Designing a minibinder against YidZ

The site on YidZ, an HTH-type transcriptional regulator from Gammaproteobacteria, poses a problem of mixed chemistry. Leucines, methionines and aromatic rings lie among polar and charged side chains, so a binder must cover greasy surface without leaving polar groups stranded. Every structure and change in binding here is computed, not measured.

Target: MKKPLSSLDLNLLLCLQLLTQELSVTRTAKRMNVSPSAVSKSLAKLRAWFDDPLFVKTPLGLTPTPLMTSMEQDLADWMQMGQPDPR

Starting binder, a helical protein of 75 residues: SQEEIVRYLLFIAKPINYALFSKDPGDLAKNLSKLEMAYEVIKELARENPEDREYLEKFLRQIEEYIEILKRKIQ

Predicted structure:
């Protein structure tokens, strides 16, 4: 994860967060009022940045990868505990 | 570390998305509070990570724009 932070803009982060909620490219696109191809492009950029698929397609829709699931779990713990600043 | 910064940014993306894309847009005061929380978190990250300050200040400006929009809707 040595990619520059500047390539990870706010729109990509908002898209990623909505993908974790919707688990669907099409539903995410609808919520953001953009095309599904725009969401797919954003996911491709995110995959390159994290060097991870982040989601895999299953018959039931998108399923988070272990990396994506780990990031979500850490966030939930952080919210509850008032986590110390980053070192 | 960049990993910690990214995790914090993903954490605050949720309240921002709620404020912008919520299915219940009528709770403007709650949405404004969430954006103000996000602003303070990013401000702290920028203070603690000076090598990434320019990047994080770009986020601060974007959040300020959303805060102003919501404040106008409350009036």
């Amino acid at each position: 994860m040595k990619k520059p932070l500047s390539s990870l803009d706010l729109n990509l982060l908002l898209c990623l967060q909505l993908l974790t909620q919707e688990l669907s490219v099409t539903r995410t696109a609808k919520r953001m009022n953009v095309s599904p191809s725009a969401v797919s492009k954003s996911l491709a950029k995110l995959r390159a940045w994290f060097d991870d698929p982040l989601f895999v397609k299953t018959p039931l829709g998108l399923t988070p990868t272990p990396l994506m699931t780990s990031m979500e779990q850490d966030l939930a713990d952080w919210m509850q505990m008032g986590q110390p600043d980053p070192r | 570390s960049q990993e910690e910064i990214v995790r914090y940014l993903l954490f605050i993306a949720k309240p921002i998305n709620y404020a912008l894309f919520s299915k219940d847009p009528g709770d403007l005061a709650k949405n404004l509070s969430k954006l103000e929380m996000a602003y303070e978190v990013i401000k702290e990250l920028a203070r603690e990570n000076p090598e990434d300050r320019e990047y994080l200040e770009k986020f601060l400006r974007q959040i300020e724009e959303y805060i102003e929009i919501l404040k106008r809707k409350i009036q």

Each step mutates the working design, the best so far, and is compared with it. Mutations are always in the binder.

Problem. Step 1 makes F11→R/N17→V/Y55→F. F11 rests on target L75 and W78, N17 hydrogen-bonds to target Q17 and the L14 backbone, and Y55 to the target's L8 backbone. Does predicted binding improve or worsen?

Solution. It worsens greatly. R11 keeps the same neighbors, but V17 and F55 lose those hydrogen bonds. A charge on a greasy patch is a plausible cost, though no mutation is isolated.

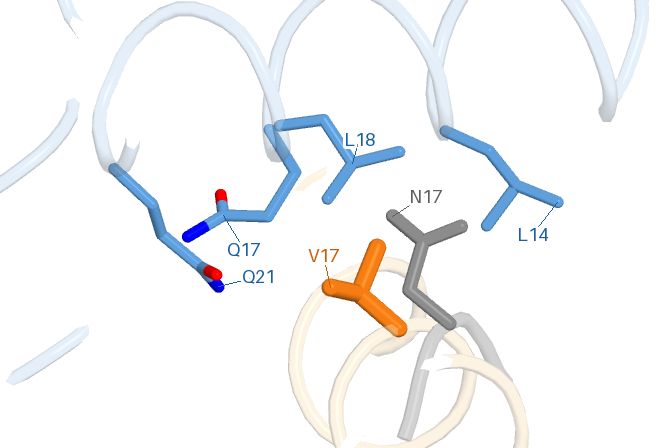
N17→V beside target L14, Q17, L18 and Q21, with the old side chain gray, the new one orange and the target blue. The close-ups each come from a single predicted structure, whose polar contacts are dashed; the text goes by what most predictions agree on, which may be fewer bonds.

Problem. Step 2 makes K14→N/Y66→A. K14 lies against target Q17, and Y66 grazes target L10. Is this a worse binder in the model?

Solution. Yes, far worse. The binder cannot be placed reliably, so there are no new contacts to explain the result.

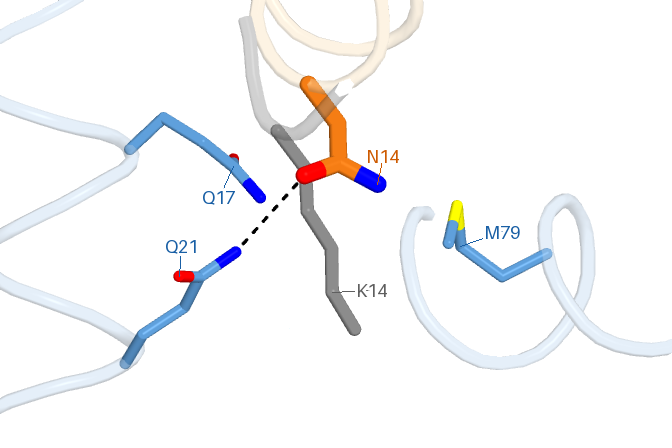
K14→N near target Q17, Q21 and M79.

Problem. Step 3 makes R7→Q, where R7 forms a salt bridge with target D74. Would the swap improve predicted binding?

Solution. No, it is a lateral move, and R7 stays. Q7 hydrogen-bonds to D74, which suggests that a neutral partner can serve this acid.

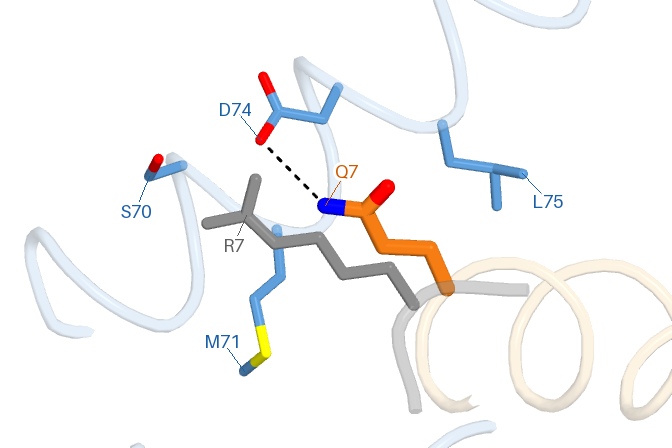
R7→Q with target S70, M71, D74 and L75.

Problem. Step 4 makes E4→F/P15→L. Neither old residue touches the target steadily. Which way does predicted binding move?

Solution. Upward, and this becomes the working design. F4 meets target W78, D85 and P86, while L15 reaches target M79. Both cover nonpolar surface, and removing proline may also steady the first helix. The credit is shared.

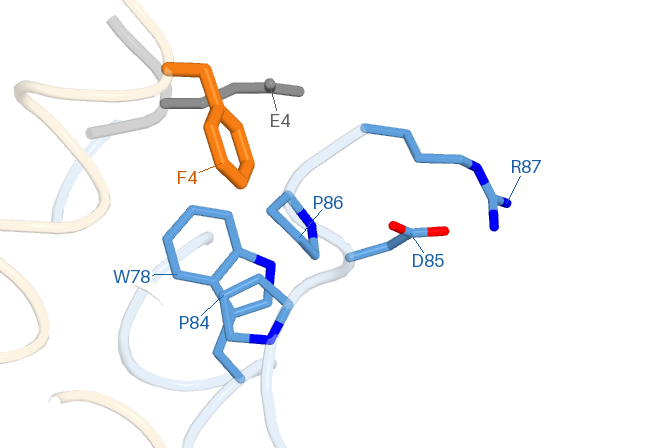
E4→F with target W78 and P84 through R87.

Problem. Step 5 makes Q2→L/K14→R/F59→Y. Q2 hydrogen-bonds to the target's K3 backbone. K14 now lies along target Q17, L75 and M79 and pairs with E72, while F59 covers target D9, L10 and L13. Is the hold expected to loosen?

Solution. No, it is about the same, and the mutations are dropped. L2 loses its hydrogen bond, R14 keeps the salt bridge and bonds to target T20, and Y59 bonds to the target's L8 backbone. Gains and losses may cancel.

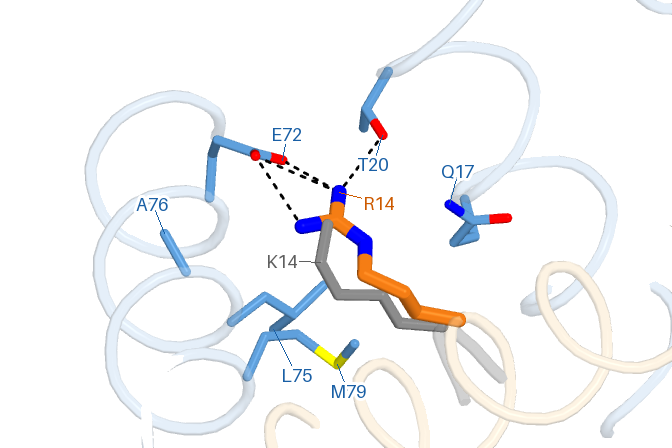
K14→R with target Q17, T20, E72, L75 and M79.

Problem. Step 6 makes F11→M, where the ring sits among target L75, W78, M79 and P84. Does this help or hurt predicted binding?

Solution. It hurts. M11 touches target W78, Q83 and P84 but leaves L75 and M79. A broad ring probably fills this space better than a flexible chain.

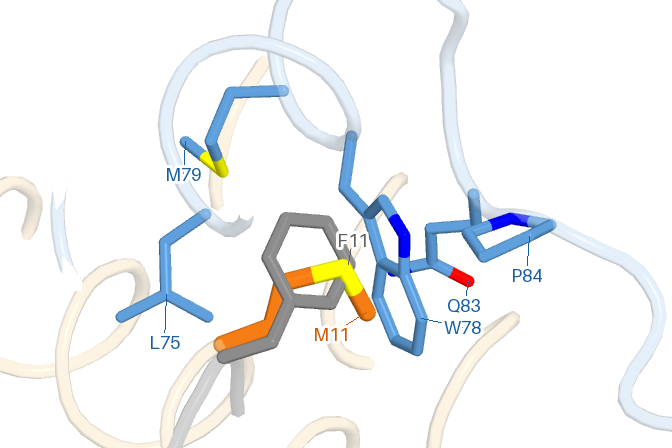
F11→M with target L75, W78, M79, Q83 and P84.

Problem. Step 7 makes A13→I/K34→W. A13 nestles against target L13 and L14, and K34 hydrogen-bonds to the target's M79 backbone. Is the variant predicted to be a worse binder?

Solution. Yes, much worse. I13 also reaches target L10 and Q17, and W34 trades the hydrogen bond for packing around target W78 and M79. Binder L10 and K14 both leave target L75, so the added bulk may displace the first helix.

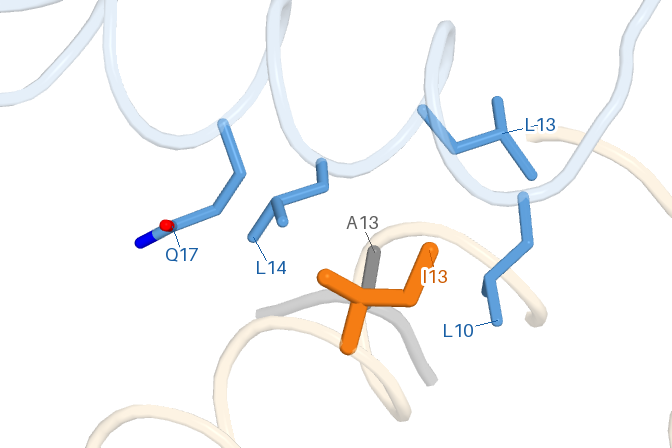
A13→I with target L10, L13, L14 and Q17.

Problem. Step 8 makes V6→T/I16→E/F21→H. V6 contacts target L8, W49 and F50, I16 contacts target L10 and L14, and F21 leans on target R31. Would adopting these improve the modelled binding?

Solution. No, it is a large setback. T6 keeps its neighbors, E16 loses steady contact, and H21 only brushes R31. Each makes a nonpolar position more polar, which probably suits this surface poorly.

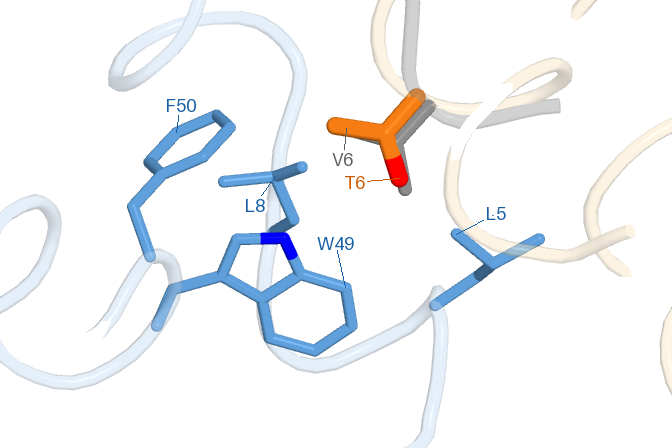
V6→T with target L5, L8, W49 and F50.

Problem. Step 9 makes N17→V alone. In the working design, N17 touches only target L18. In which direction does computed binding go?

Solution. Upward, and V17 is carried forward. It rests against target L14 and L18, likely suiting the leucines better than an amide does. Step 1's loss may therefore stem from its other mutations, or from the hydrogen bonds N17 made then.

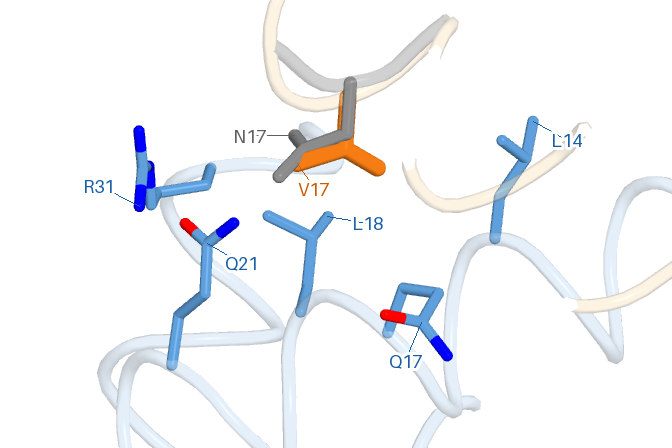
N17→V with target L14, Q17, L18, Q21 and R31.

Problem. Step 10 makes A38→N, where A38 just reaches target Q83. Is the grip predicted to loosen?

Solution. No, it is essentially unchanged, and A38 stays. N38 hydrogen-bonds to the target's G82 backbone, but binder Y8 loses its bond to target Q83, perhaps an even trade.

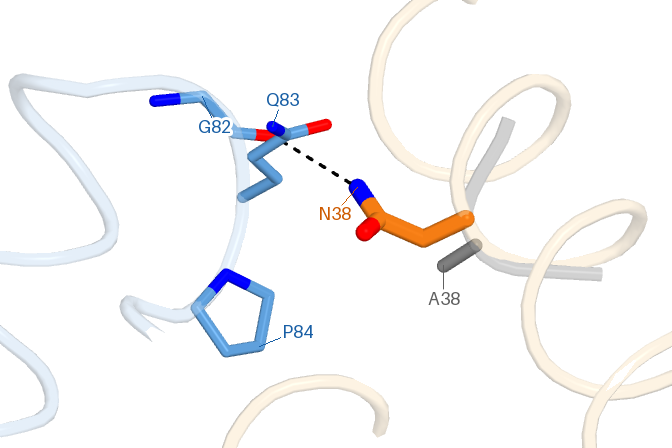
A38→N with target G82, Q83 and P84.

Problem. Step 11 makes R7→K/V17→W. R7 lies on target M71 and W78 and pairs with D74, while V17 meets target L14 and L18. Is predicted binding better or worse?

Solution. Far worse. K7 keeps arginine's contacts. W17 leaves L14 and reaches target Q21 and R31, while binder F21 loses target L18 and R31. Crowding by tryptophan is the likelier cause, though it is not tested alone.

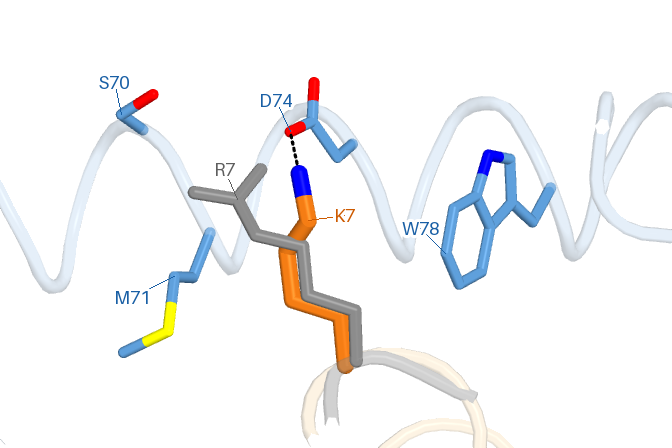
R7→K with target S70, M71, D74 and W78.

Problem. Step 12 makes L10→A/A38→V/V41→M. Binder L10 sits among target L13, L16 and L75, A38 skims target Q83, and V41 touches target P86. Does the model rate this a worse binder?

Solution. Yes. A10 retains only L75, while V38 and M41 both meet target P84. Shrinking the leucine probably leaves a cavity that contacts on the loop cannot repay.

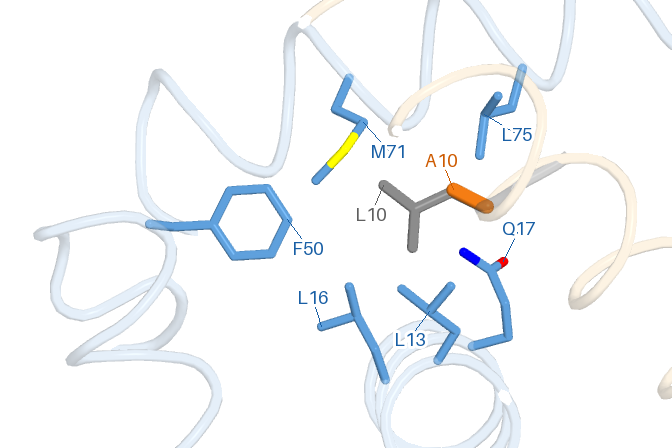
L10→A with target L13, L16, Q17, F50, M71 and L75.

Problem. Step 13 makes Q62→D, where Q62 rests on target L10. Would switching bring a predicted improvement?

Solution. No, it is a sideways change and is not kept. D62 still touches target L10, apparently making a similar contact.

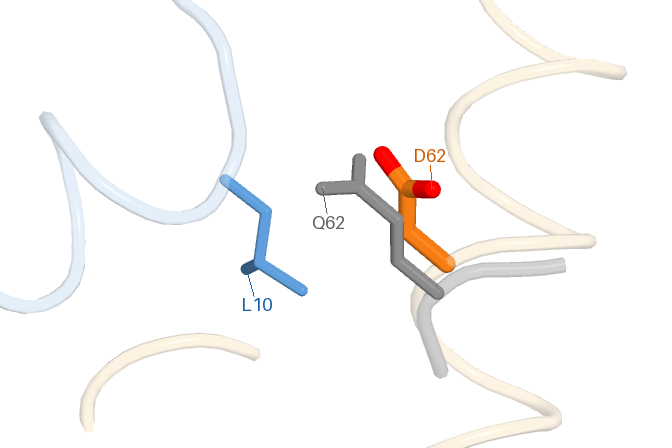
Q62→D beside target L10.

Problem. Step 14 makes Y18→N/M37→R/Q62→D. Y18 lies against target Q21 and M79, M37 against target Q83, and Q62 against target L10. Which way does modelled binding shift?

Solution. Upward, and all three enter the working design. N18 hydrogen-bonds to target Q21, R37 brushes target G82 and Q83, and D62 keeps its contact. Since Q62→D alone is neutral, the gain probably involves position 18 or 37, perhaps through the pairing of amides.

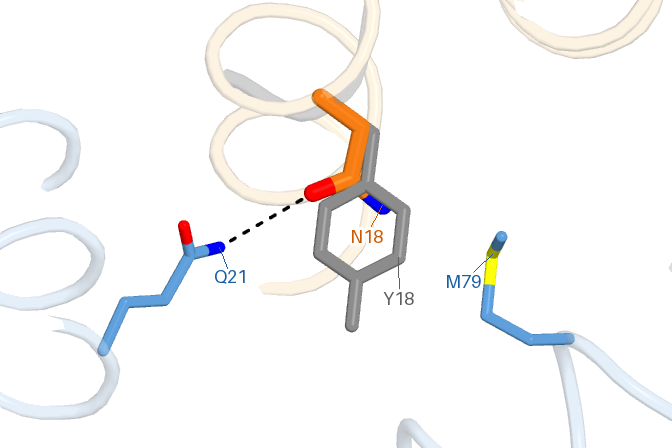
Y18→N with target Q21 and M79.

Problem. Step 15 makes Q2→E/K14→V. Q2 touches target K2, L5 and W49 and bonds to the K3 backbone. K14 spans target Q17, L75 and M79 and pairs with E72. Would you expect a looser hold?

Solution. Yes, it is predicted to loosen. E2 makes only glancing contacts, and V14 keeps just Q17. Valine lacks lysine's reach and charge, though either mutation could contribute.

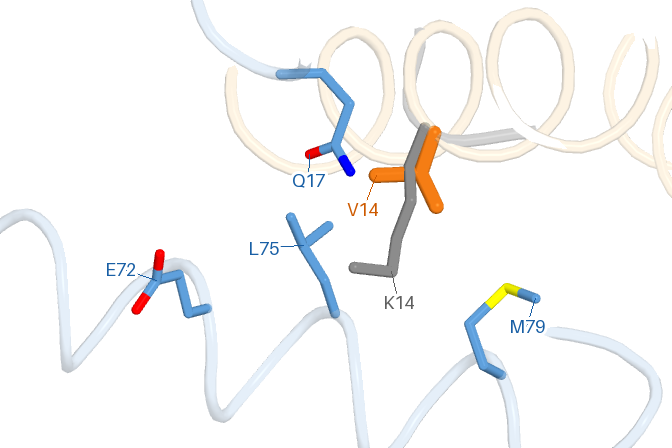
K14→V with target Q17, E72, L75 and M79.

Problem. Step 16 makes K14→V/Q75→A. K14 has the same partners as before, and the binder's terminal Q75 has no steady target contact. Does computed binding improve or worsen?

Solution. It worsens sharply. V14 touches target Q17 and M79 but loses L75 and the E72 salt bridge, while A75 stays clear. This points again to position 14, although the contacts do not explain the larger drop.

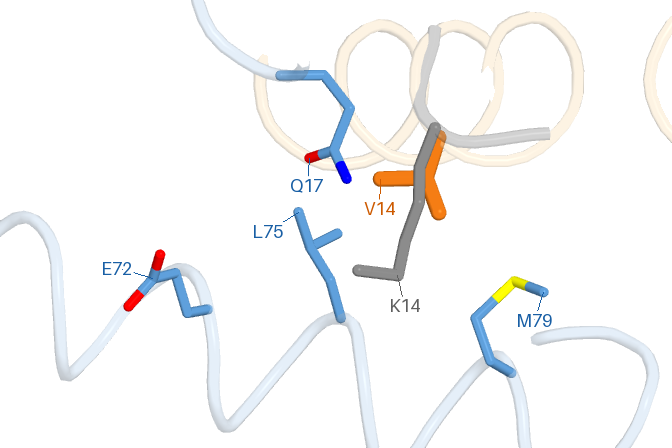
K14→V beside target Q17, E72, L75 and M79.

Problem. Step 17 makes D62→Y, where D62 contacts target L10. Is the predicted result a worse binder?

Solution. Yes, so D62 stays. Y62 still touches target L10, but binder I16 loses that leucine and binder Y66 loses target L14. The ring may crowd its neighbors.

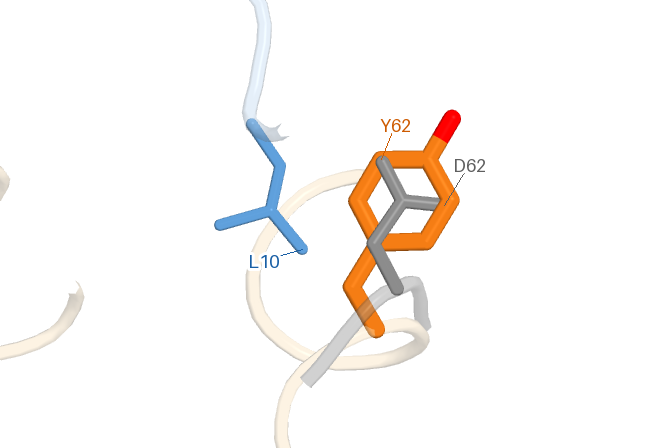
D62→Y beside target L10.

The best design comes from step 14. It carries E4→F/P15→L/N17→V/Y18→N/M37→R/Q62→D and is predicted to bind far better than the start, with a confidently modelled interface.

Final binder: SQEFIVRYLLFIAKLIVNALFSKDPGDLAKNLSKLERAYEVIKELARENPEDREYLEKFLRDIEEYIEILKRKIQ

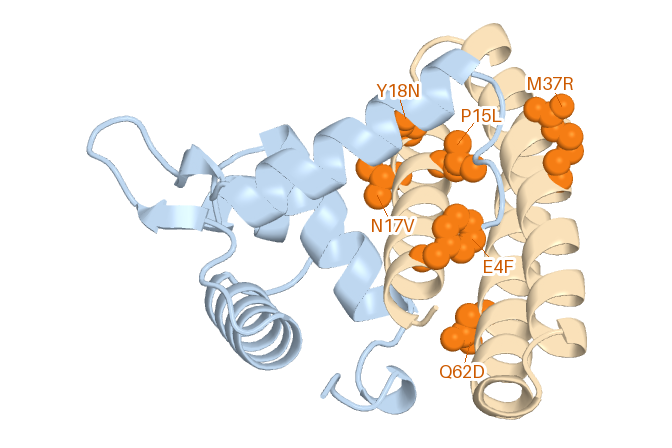
The final complex, with the target pale blue, the binder pale orange and the changed side chains as orange spheres.

The predictions favor a first helix whose nonpolar side chains are sized to the target. Binder F11 suits target L75, W78, M79 and P84, with F4 and L15 extending that cover. Binder V6, L10, A13, I16 and V17 fit the leucine-rich surface, supported by Y55, F59 and Y66 from the third helix.

Among polar positions, the models favor a long, positive side chain at binder 14 for target E72, and accept arginine or glutamine at 7 for target D74. Binder N18 pairs with target Q21, and K34 with the target's M79 backbone.

They disfavor replacing the ring at 11 or putting one at 62. On the weaker evidence of combined mutations, they also argue against shortening 10 or 14, adding bulk at 13, 17 or 34, and making 6, 16 or 21 polar.